Biochemist: Gastrotropin carries bile acids, molecules that are part greasy and part polar. A binder faces a similar problem of mixed chemistry: how to cover hydrophobic surface without stranding polar groups away from water. Our candidate is a minibinder of 69 residues.

The target sequence is: MAFTGKYEIESEKNYDEFMKRLALPSDAIDKARNLKIISEVKQDGQNFTWSQQYPGGHSITNTFTIGKECDIETIGGKKFKATVQMEGGKVVVNSPNYHHTAEIVDGKLVEVSTVGGVTYERVSKKLA

The starting binder is: LSRYYQVRFFELGELLLIFYFFNGKDMAAVDRLFNEQIEEVRREGAEDADEAIEVLREMRENFKRRYGQ

In silico complex, binder last:
């Protein structure tokens, strides 16, 4: 399936502006800048398993089905409801104050997030 | 809870986990950063501030439980 793969961040645009727009703490922003987070995605039709790997051998894994309301778990254990859509080959989360897309472009995972007029882009290369 | 706070707190959790492991597993520093976020949310005064603060308190306690020694 188009999204299945293991990806490592290779570039970002507007990281600092985006994180500051979310009022996140500067010390933590500094520590995470340029960190090569790995994402592992398994797509089976409309069913996705999406994992992110963090330092210390920790990961967060979320399972969602396109068009179906699902719980998305955060670091810290809080779950938020989201319905993820597929639009023109893009995985999309859309709401009044937040827009997120993910798509495969030339074998790379390209994620774009917009909040409060600030757009952040992350491009991750495929490892396998 | 507004989508803004959901996204903000999703990103906060990620950053604090990274900070924790690259800052010597200093749980006191993580606790301080959670408390600073609570104070900032209170200062912002949004309609859903009370709900957002409760989410932050839950995240703080869960973080300590899950990643603390």
């Amino acid at each position: 399936m188009a999204f299945t793969g293991k990806y490592e961040i290779e570039s970002e645009k507007n990281y600092d502006e985006f994180m500051k727009r979310l009022a996140l703490p500067s010390d933590a922003i500094d520590k995470a800048r340029n960190l090569k987070i790995i994402s592992e995605v398994k797509q089976d039709g409309q069913n996705f398993t999406w994992s992110q790997q963090y330092p210390g051998g920790h990961s967060i894994t979320n399972t969602f089905t396109i068009g179906k309301e699902c719980d998305i778990e955060t670091i810290g254990g809080k779950k938020f409801k989201a319905t993820v859509q597929m639009e023109g080959g893009k995985v999309v989360v859309n709401s009044p104050n937040y827009h997120h897309t993910a798509e495969i472009v030339d074998g790379k995972l390209v994620e774009v997030s917009t909040v409060g007029g600030v757009t952040y882009e992350r491009v991750s290369k495929k490892l396998a | 809870l507004s989508r803004y706070y959901q996204v903000r707190f999703f990103e906060l959790g990620e950053l604090l986990l990274i900070f924790y492991f690259f800052n010597g597993k200093d749980m006191a520093a993580v606790d301080r950063l959670f408390n600073e976020q609570i104070e900032e949310v209170r200062r912002e005064g949004a309609e859903d501030a009370d709900e957002a603060i409760e989410v932050l308190r839950e995240m703080r306690e869960n973080f300590k439980r899950r990643y603390g020694q």

How are its variants judged?

Structural biologist: Every structure here is computed, and every verdict rests on a predicted interface score, not a measured affinity. Each trial alters the working design, meaning the best so far, and is compared with it.

Biochemist: The first trial is E11Y, in the binder's first helix. How does it fare?

Structural biologist: It is superior by the score and becomes the working design. Glu11 touches only the target's Leu22, whereas tyrosine lies against Phe18, Met19 and Leu22 and hydrogen-bonds to Ser113. A ring probably suits this greasy patch better than a carboxylate. Elsewhere, binder Glu14 gains a salt bridge to target Arg122.

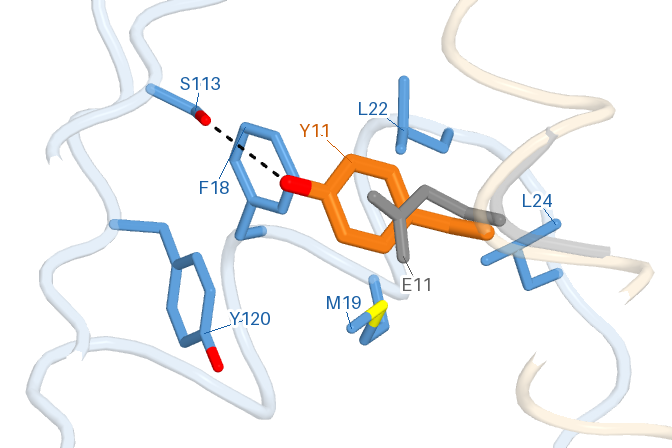
E11Y beside target Phe18, Met19, Leu22 and Ser113, with the old side chain gray, the new one orange and target residues blue. Each close-up shows one of several predicted models, with close polar atoms joined by dashes; only those that persist from model to model count as bonds in the text.

Biochemist: What about I18L, further along that helix?

Structural biologist: That is a predicted loss. Ile18 rests on the target's Ala32 and Leu35, but the variant is modelled in a different pose, with Leu18 against Phe80 and Tyr98. The two side chains are isomers, so shape may matter here as well as hydrophobicity. Isoleucine stays.

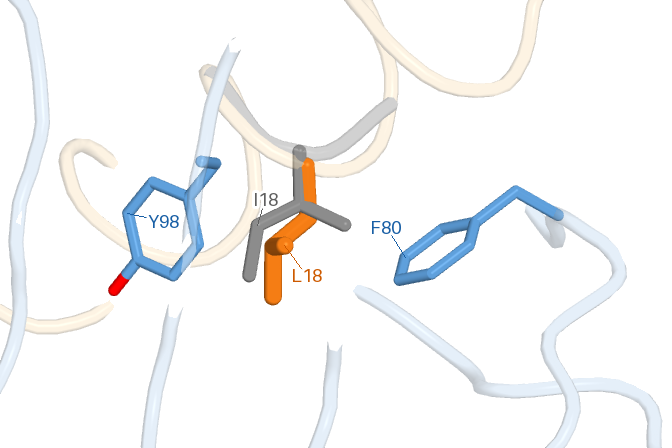
I18L with target Phe80 and Tyr98, the old binder laid onto the new pose.

Biochemist: And R8N, also in the first helix?

Structural biologist: It is far inferior by the score. Arg8 both lies against target Leu22 and hydrogen-bonds to its backbone. Asparagine keeps the bond but loses the packing, and binder Gln37 parts from target Pro25. I infer that arginine's long stem contributes along with its polar tip.

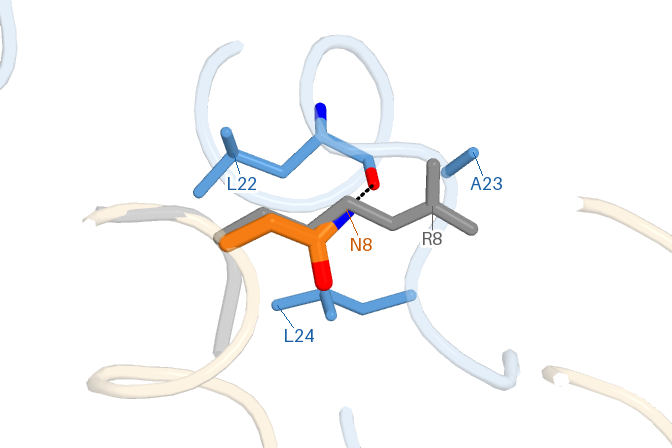
R8N near target Leu22, Ala23 and Leu24.

Biochemist: What does reversing the charge there, R8E, do?

Structural biologist: It brings a large predicted loss. The binder can no longer be placed reliably, so I cannot describe new contacts. Glutamate's carboxylate cannot donate a hydrogen bond to a backbone carbonyl, which may make it a poor partner for target Leu22.

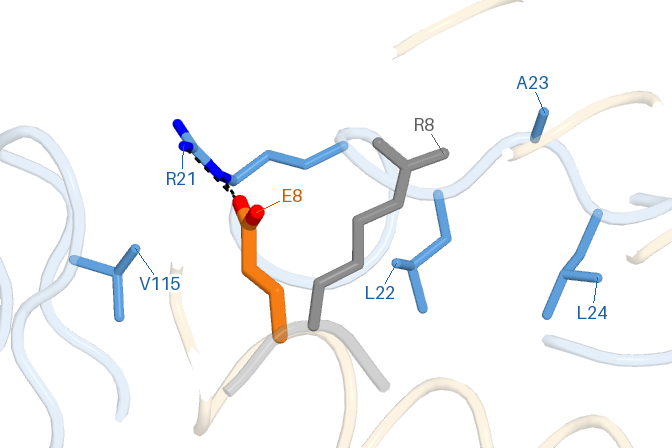
R8E with target Arg21, Leu22, Ala23, Leu24 and Val115.

Biochemist: How does L12F, one helical turn along, compare?

Structural biologist: By the score, it is much inferior. Leu12 nestles against the target's Leu24 and Pro25, while phenylalanine finds no lasting partner. Binder Gln37 and Tyr67 also lose touch with target Pro25 and Ile75, respectively. The rigid ring may fit badly where leucine lies comfortably.

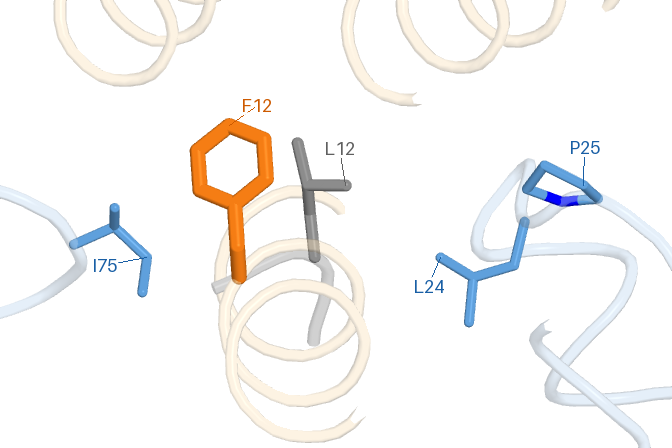
L12F near target Leu24, Pro25 and Ile75.

Biochemist: Back at position 8, what comes of R8Y?

Structural biologist: A large predicted loss, with no trustworthy bound arrangement to inspect. A short amide, an acid and an aromatic all fall well short of arginine, which suggests that the site by target Leu22 prefers a long, flexible hydrogen-bond donor, perhaps a positive one. Arg8 is retained.

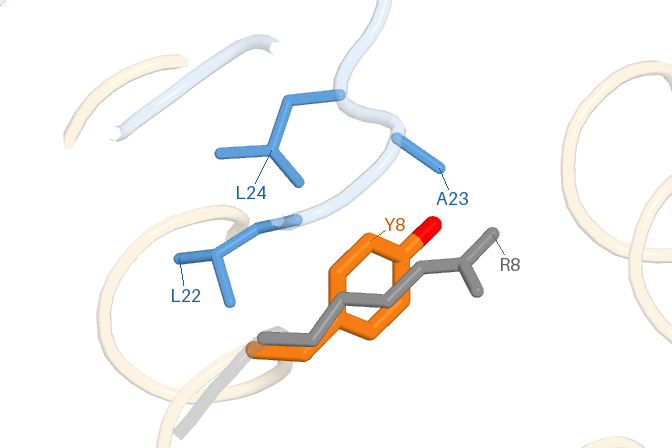
R8Y laid onto the earlier design's pose, beside target Leu22, Ala23 and Leu24.

Biochemist: What happens with M59Y, in the third helix?

Structural biologist: The variant is far inferior by the score. Met59 only grazes the target's Gly76 and Lys78. With tyrosine the pose shifts, and the new residue meets Ala23 and Leu24 and hydrogen-bonds to the Leu22 backbone. Meanwhile binder Tyr11 loses its bond to target Ser113, and binder Leu17 leaves target Ile75. The new contacts seem to come at the expense of the overall fit.

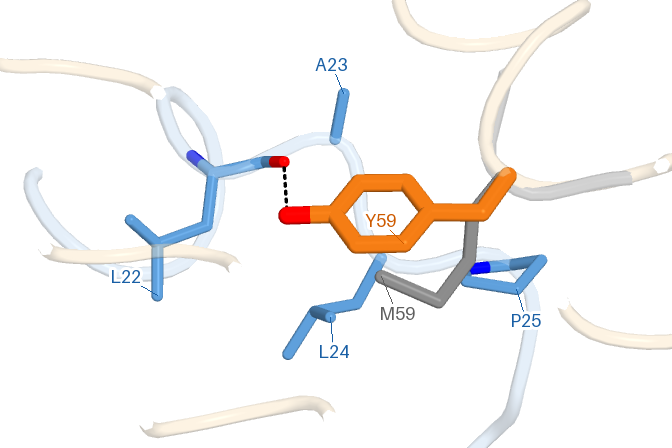
M59Y with target Leu22 through Pro25, the old binder laid onto the new pose.

Biochemist: And F10L, in the first helix?

Structural biologist: The prediction is a loss. Both residues touch target Thr74, and the only contact to vanish is between binder Gln37 and target Pro25. Leucine may fill the space less fully, but the contacts do not settle the cause.

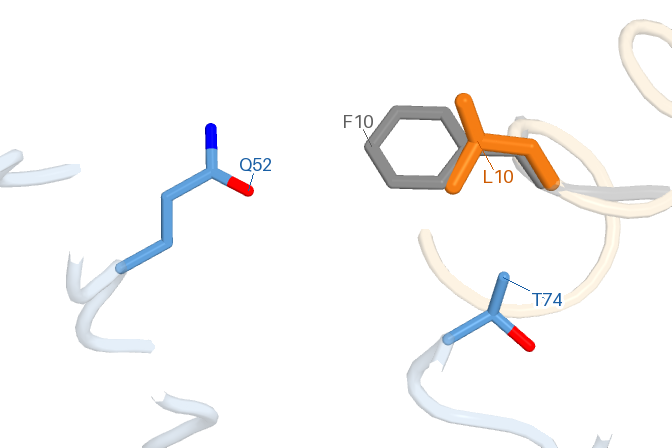
F10L beside target Gln52 and Thr74.

Biochemist: Where does L12W land?

Structural biologist: It is heavily inferior by the score. Leucine's seat on target Leu24 and Pro25 gives way to a complex too uncertain to interpret. Taken with phenylalanine, this suggests that position 12 has little room for aromatic bulk, and Leu12 remains.

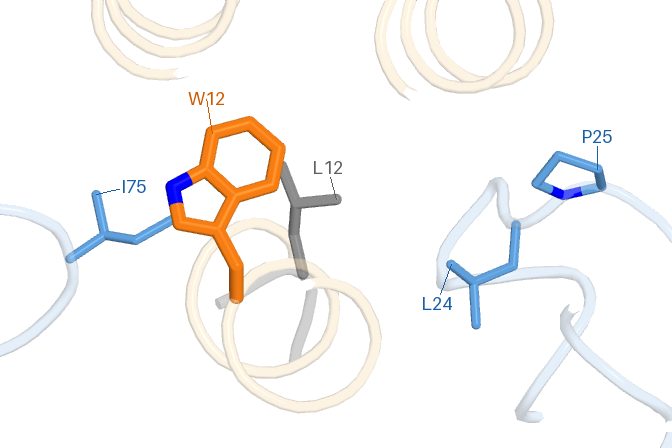
L12W near target Leu24, Pro25 and Ile75.

Biochemist: What about F34Y, in the second helix?

Structural biologist: The score is essentially unchanged. Neither ring makes persistent contact with the target, so the added hydroxyl presumably has nothing to offer the interface. The working design keeps Phe34.

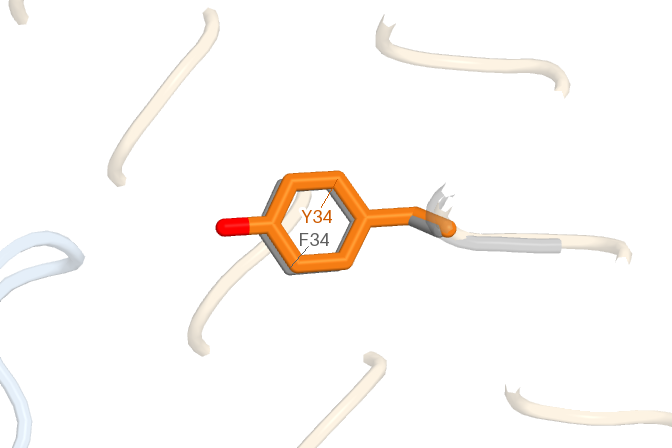
F34Y, with no target residue close enough to be drawn.

Biochemist: And its neighbour, L33T?

Structural biologist: That substitution gives a large predicted loss. Threonine touches target Pro25 just as leucine does, although binder Gln37 loses its own contact with that proline. A smaller, more polar residue may support this edge less well, but the contacts hardly explain so large a drop.

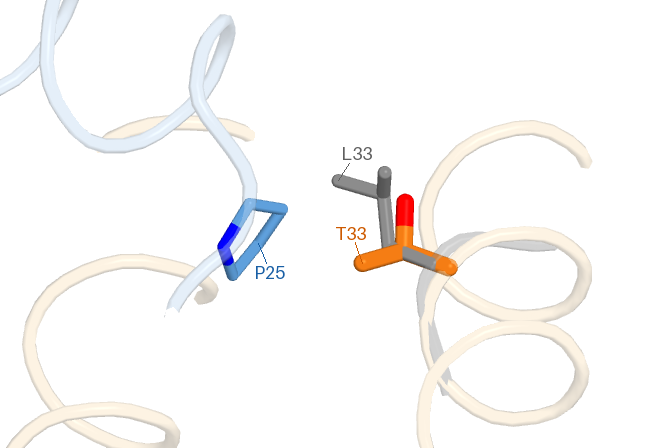
L33T beside target Pro25.

Biochemist: How does F21D, near the end of the first helix, turn out?

Structural biologist: Far inferior by the score. Phe21 leans on target His58, while the aspartate variant has no dependable placement. Exchanging a broad ring for a short acid probably removes useful packing and adds a charge that is costly to take out of water. The working design still carries only E11Y.

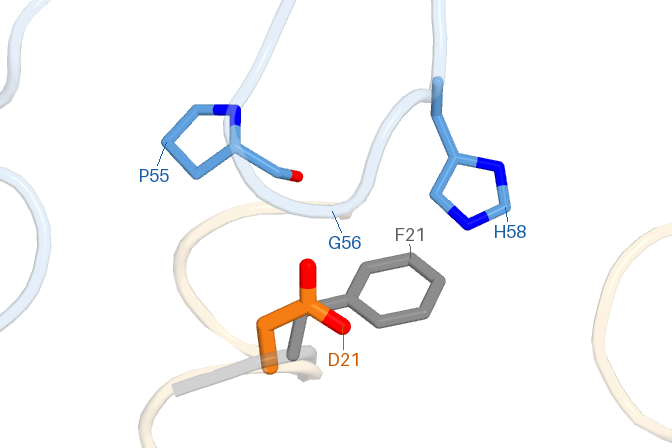
F21D laid onto the earlier design's pose, with target Pro55, Gly56 and His58.

Biochemist: At the other end of that helix, what does R3D do?

Structural biologist: It yields a predicted gain and is carried forward. Arg3 simply rests against the target's Ser95 and Tyr98. Aspartate tucks against Ser95, Pro96 and Asn97, hydrogen-bonding to Ser95 and Asn97 and to the backbone of Asn97 and Tyr98. A short acceptor seems well matched to the donors around this loop. Binder Tyr4 also reaches target Asn97, though binder Tyr11 loses its bond to Ser113.

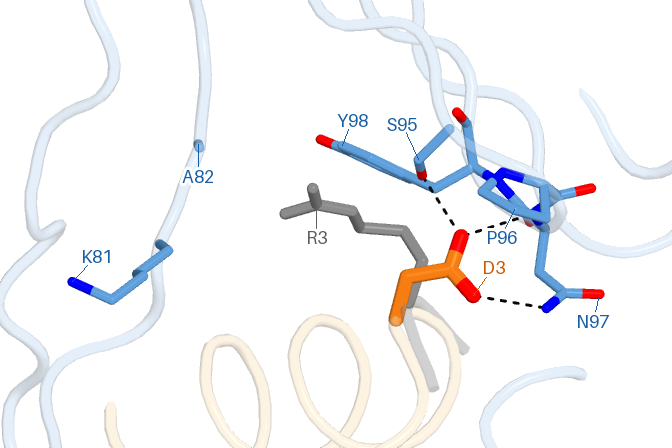
R3D with target Ser95, Pro96, Asn97 and Tyr98.

Biochemist: What is the verdict on F22R, at the close of the first helix?

Structural biologist: Superior by the score, so it joins the working design. Phe22 lies on the target's Leu35 and Pro55. Arginine instead runs along Lys31 and hydrogen-bonds to the backbone of Lys31, Ala32, Arg33 and Asn34. A target helix ends there, and its free carbonyls plausibly welcome a positive donor. Binder Tyr11 also gains bonds to target Tyr98 and Ser113, while binder Val7 and Leu15 each give up some packing.

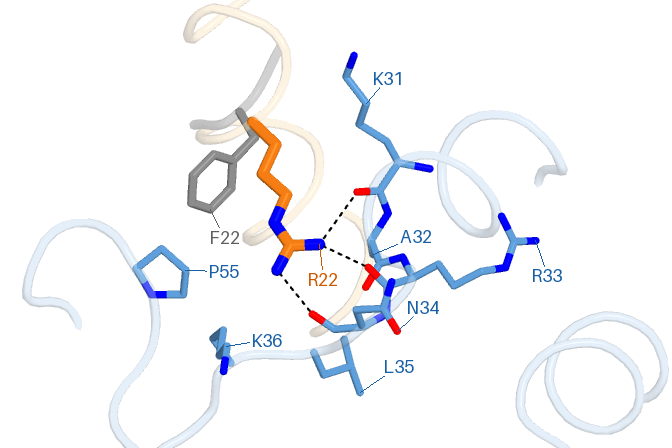
F22R with target Lys31 through Lys36, and Pro55.

Biochemist: And Q6L, early in the same helix?

Structural biologist: It comes out about level. Glutamine and leucine both sit against target Phe80, and nothing else changes. Extra hydrophobicity apparently buys nothing here, so Gln6 stays.

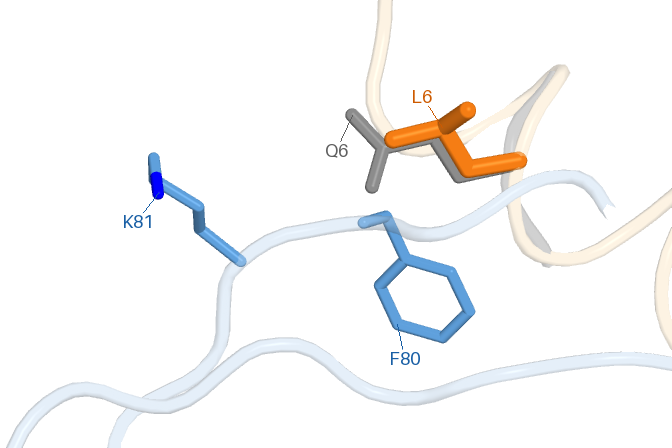
Q6L beside target Phe80 and Lys81.

Biochemist: What follows from E14I, in the middle of that helix?

Structural biologist: Neither a predicted gain nor a loss. Glu14 lies against target Tyr54, hydrogen-bonds to it and forms a salt bridge with Arg122, whereas isoleucine keeps only the packing. Binder Tyr11 loses its hydrogen bonds too, but binder Leu1, Val7 and Phe10 pick up contacts with target Phe80, Leu22 and Ile72, respectively. The added packing may offset the missing polar interactions. Glu14 is kept.

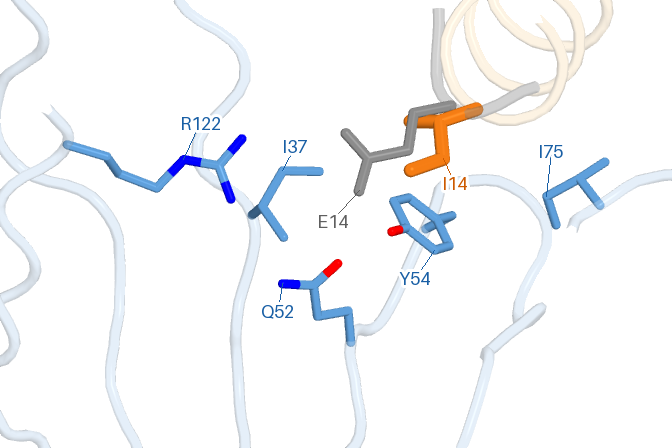
E14I among target Ile37, Gln52, Tyr54, Ile75 and Arg122.

Biochemist: Y11F removes the hydroxyl at position 11. How does that compare?

Structural biologist: The two are roughly tied by the score. Phenylalanine still covers the target's Phe18, Met19 and Leu22, without the hydrogen bonds to Tyr98 and Ser113. This suggests that tyrosine's advantage over glutamate comes mainly from putting a ring in place of a charge. Tyr11 remains.

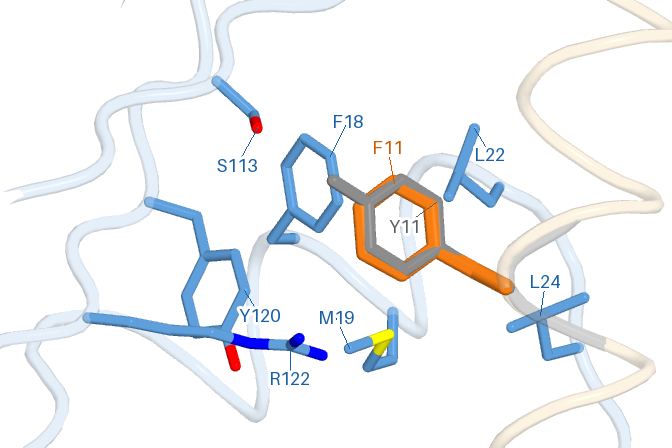
Y11F beside target Phe18, Met19, Leu22 and Ser113.

Biochemist: And R66N, in the third helix?

Structural biologist: It makes no appreciable difference to the score. Arg66 merely brushes the target's His58, Glu73 and Gly77, and asparagine holds no consistent contact. The position looks peripheral, and the substitution is not adopted.

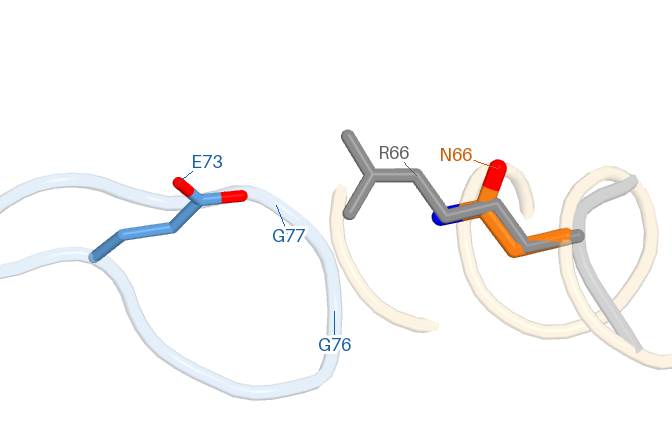
R66N near target Glu73, Gly76 and Gly77.

Biochemist: Which design stands highest overall?

Structural biologist: The one carrying R3D+E11Y+F22R. It is far superior to the start by the score, and its interface is predicted with confidence.

Its sequence is: LSDYYQVRFFYLGELLLIFYFRNGKDMAAVDRLFNEQIEEVRREGAEDADEAIEVLREMRENFKRRYGQ

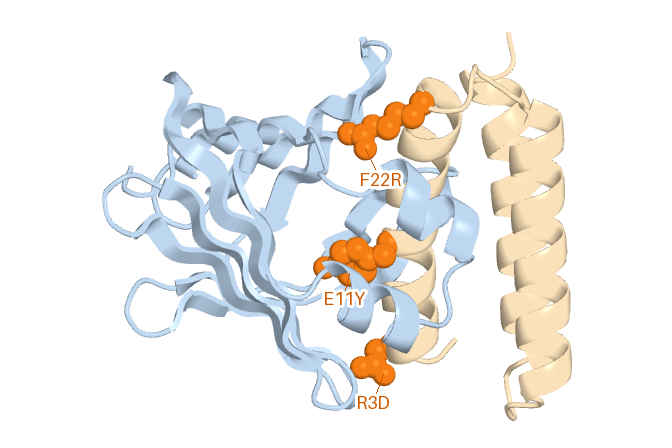
The whole final complex, target pale blue and binder pale orange, with side chains that differ from the start as orange spheres.

Biochemist: So what does this target want from a binder?

Structural biologist: The predictions favor an interface carried by the first helix, with a largely hydrophobic middle and polar anchors toward its ends. In the middle, they favor an aromatic ring at binder position 11 against target Phe18, Met19 and Leu22, with the hydroxyl optional. Among the residues compared, they prefer phenylalanine at 10 and 21, leucine at 12 and isoleucine at 18, supported by Leu33 from the binder's second helix.

The favored anchors all reach the target's backbone: aspartate at 3 for the stretch from Ser95 to Tyr98, arginine at 8 for Leu22, and arginine at 22 for Lys31 through Asn34. Binder positions 6, 14, 34 and 66 tolerate the one alternative tried at each.

Biochemist: And what should a designer avoid?

Structural biologist: The predictions disfavor aromatic bulk at 12 or 59, an acid at 11 or 21, threonine at 33, and exchanging Arg8 for asparagine, glutamate or tyrosine. Even mild-looking changes to leucine at 10 or 18 bring a predicted loss, so side chains that match the local shape are favored over ones that are merely greasy.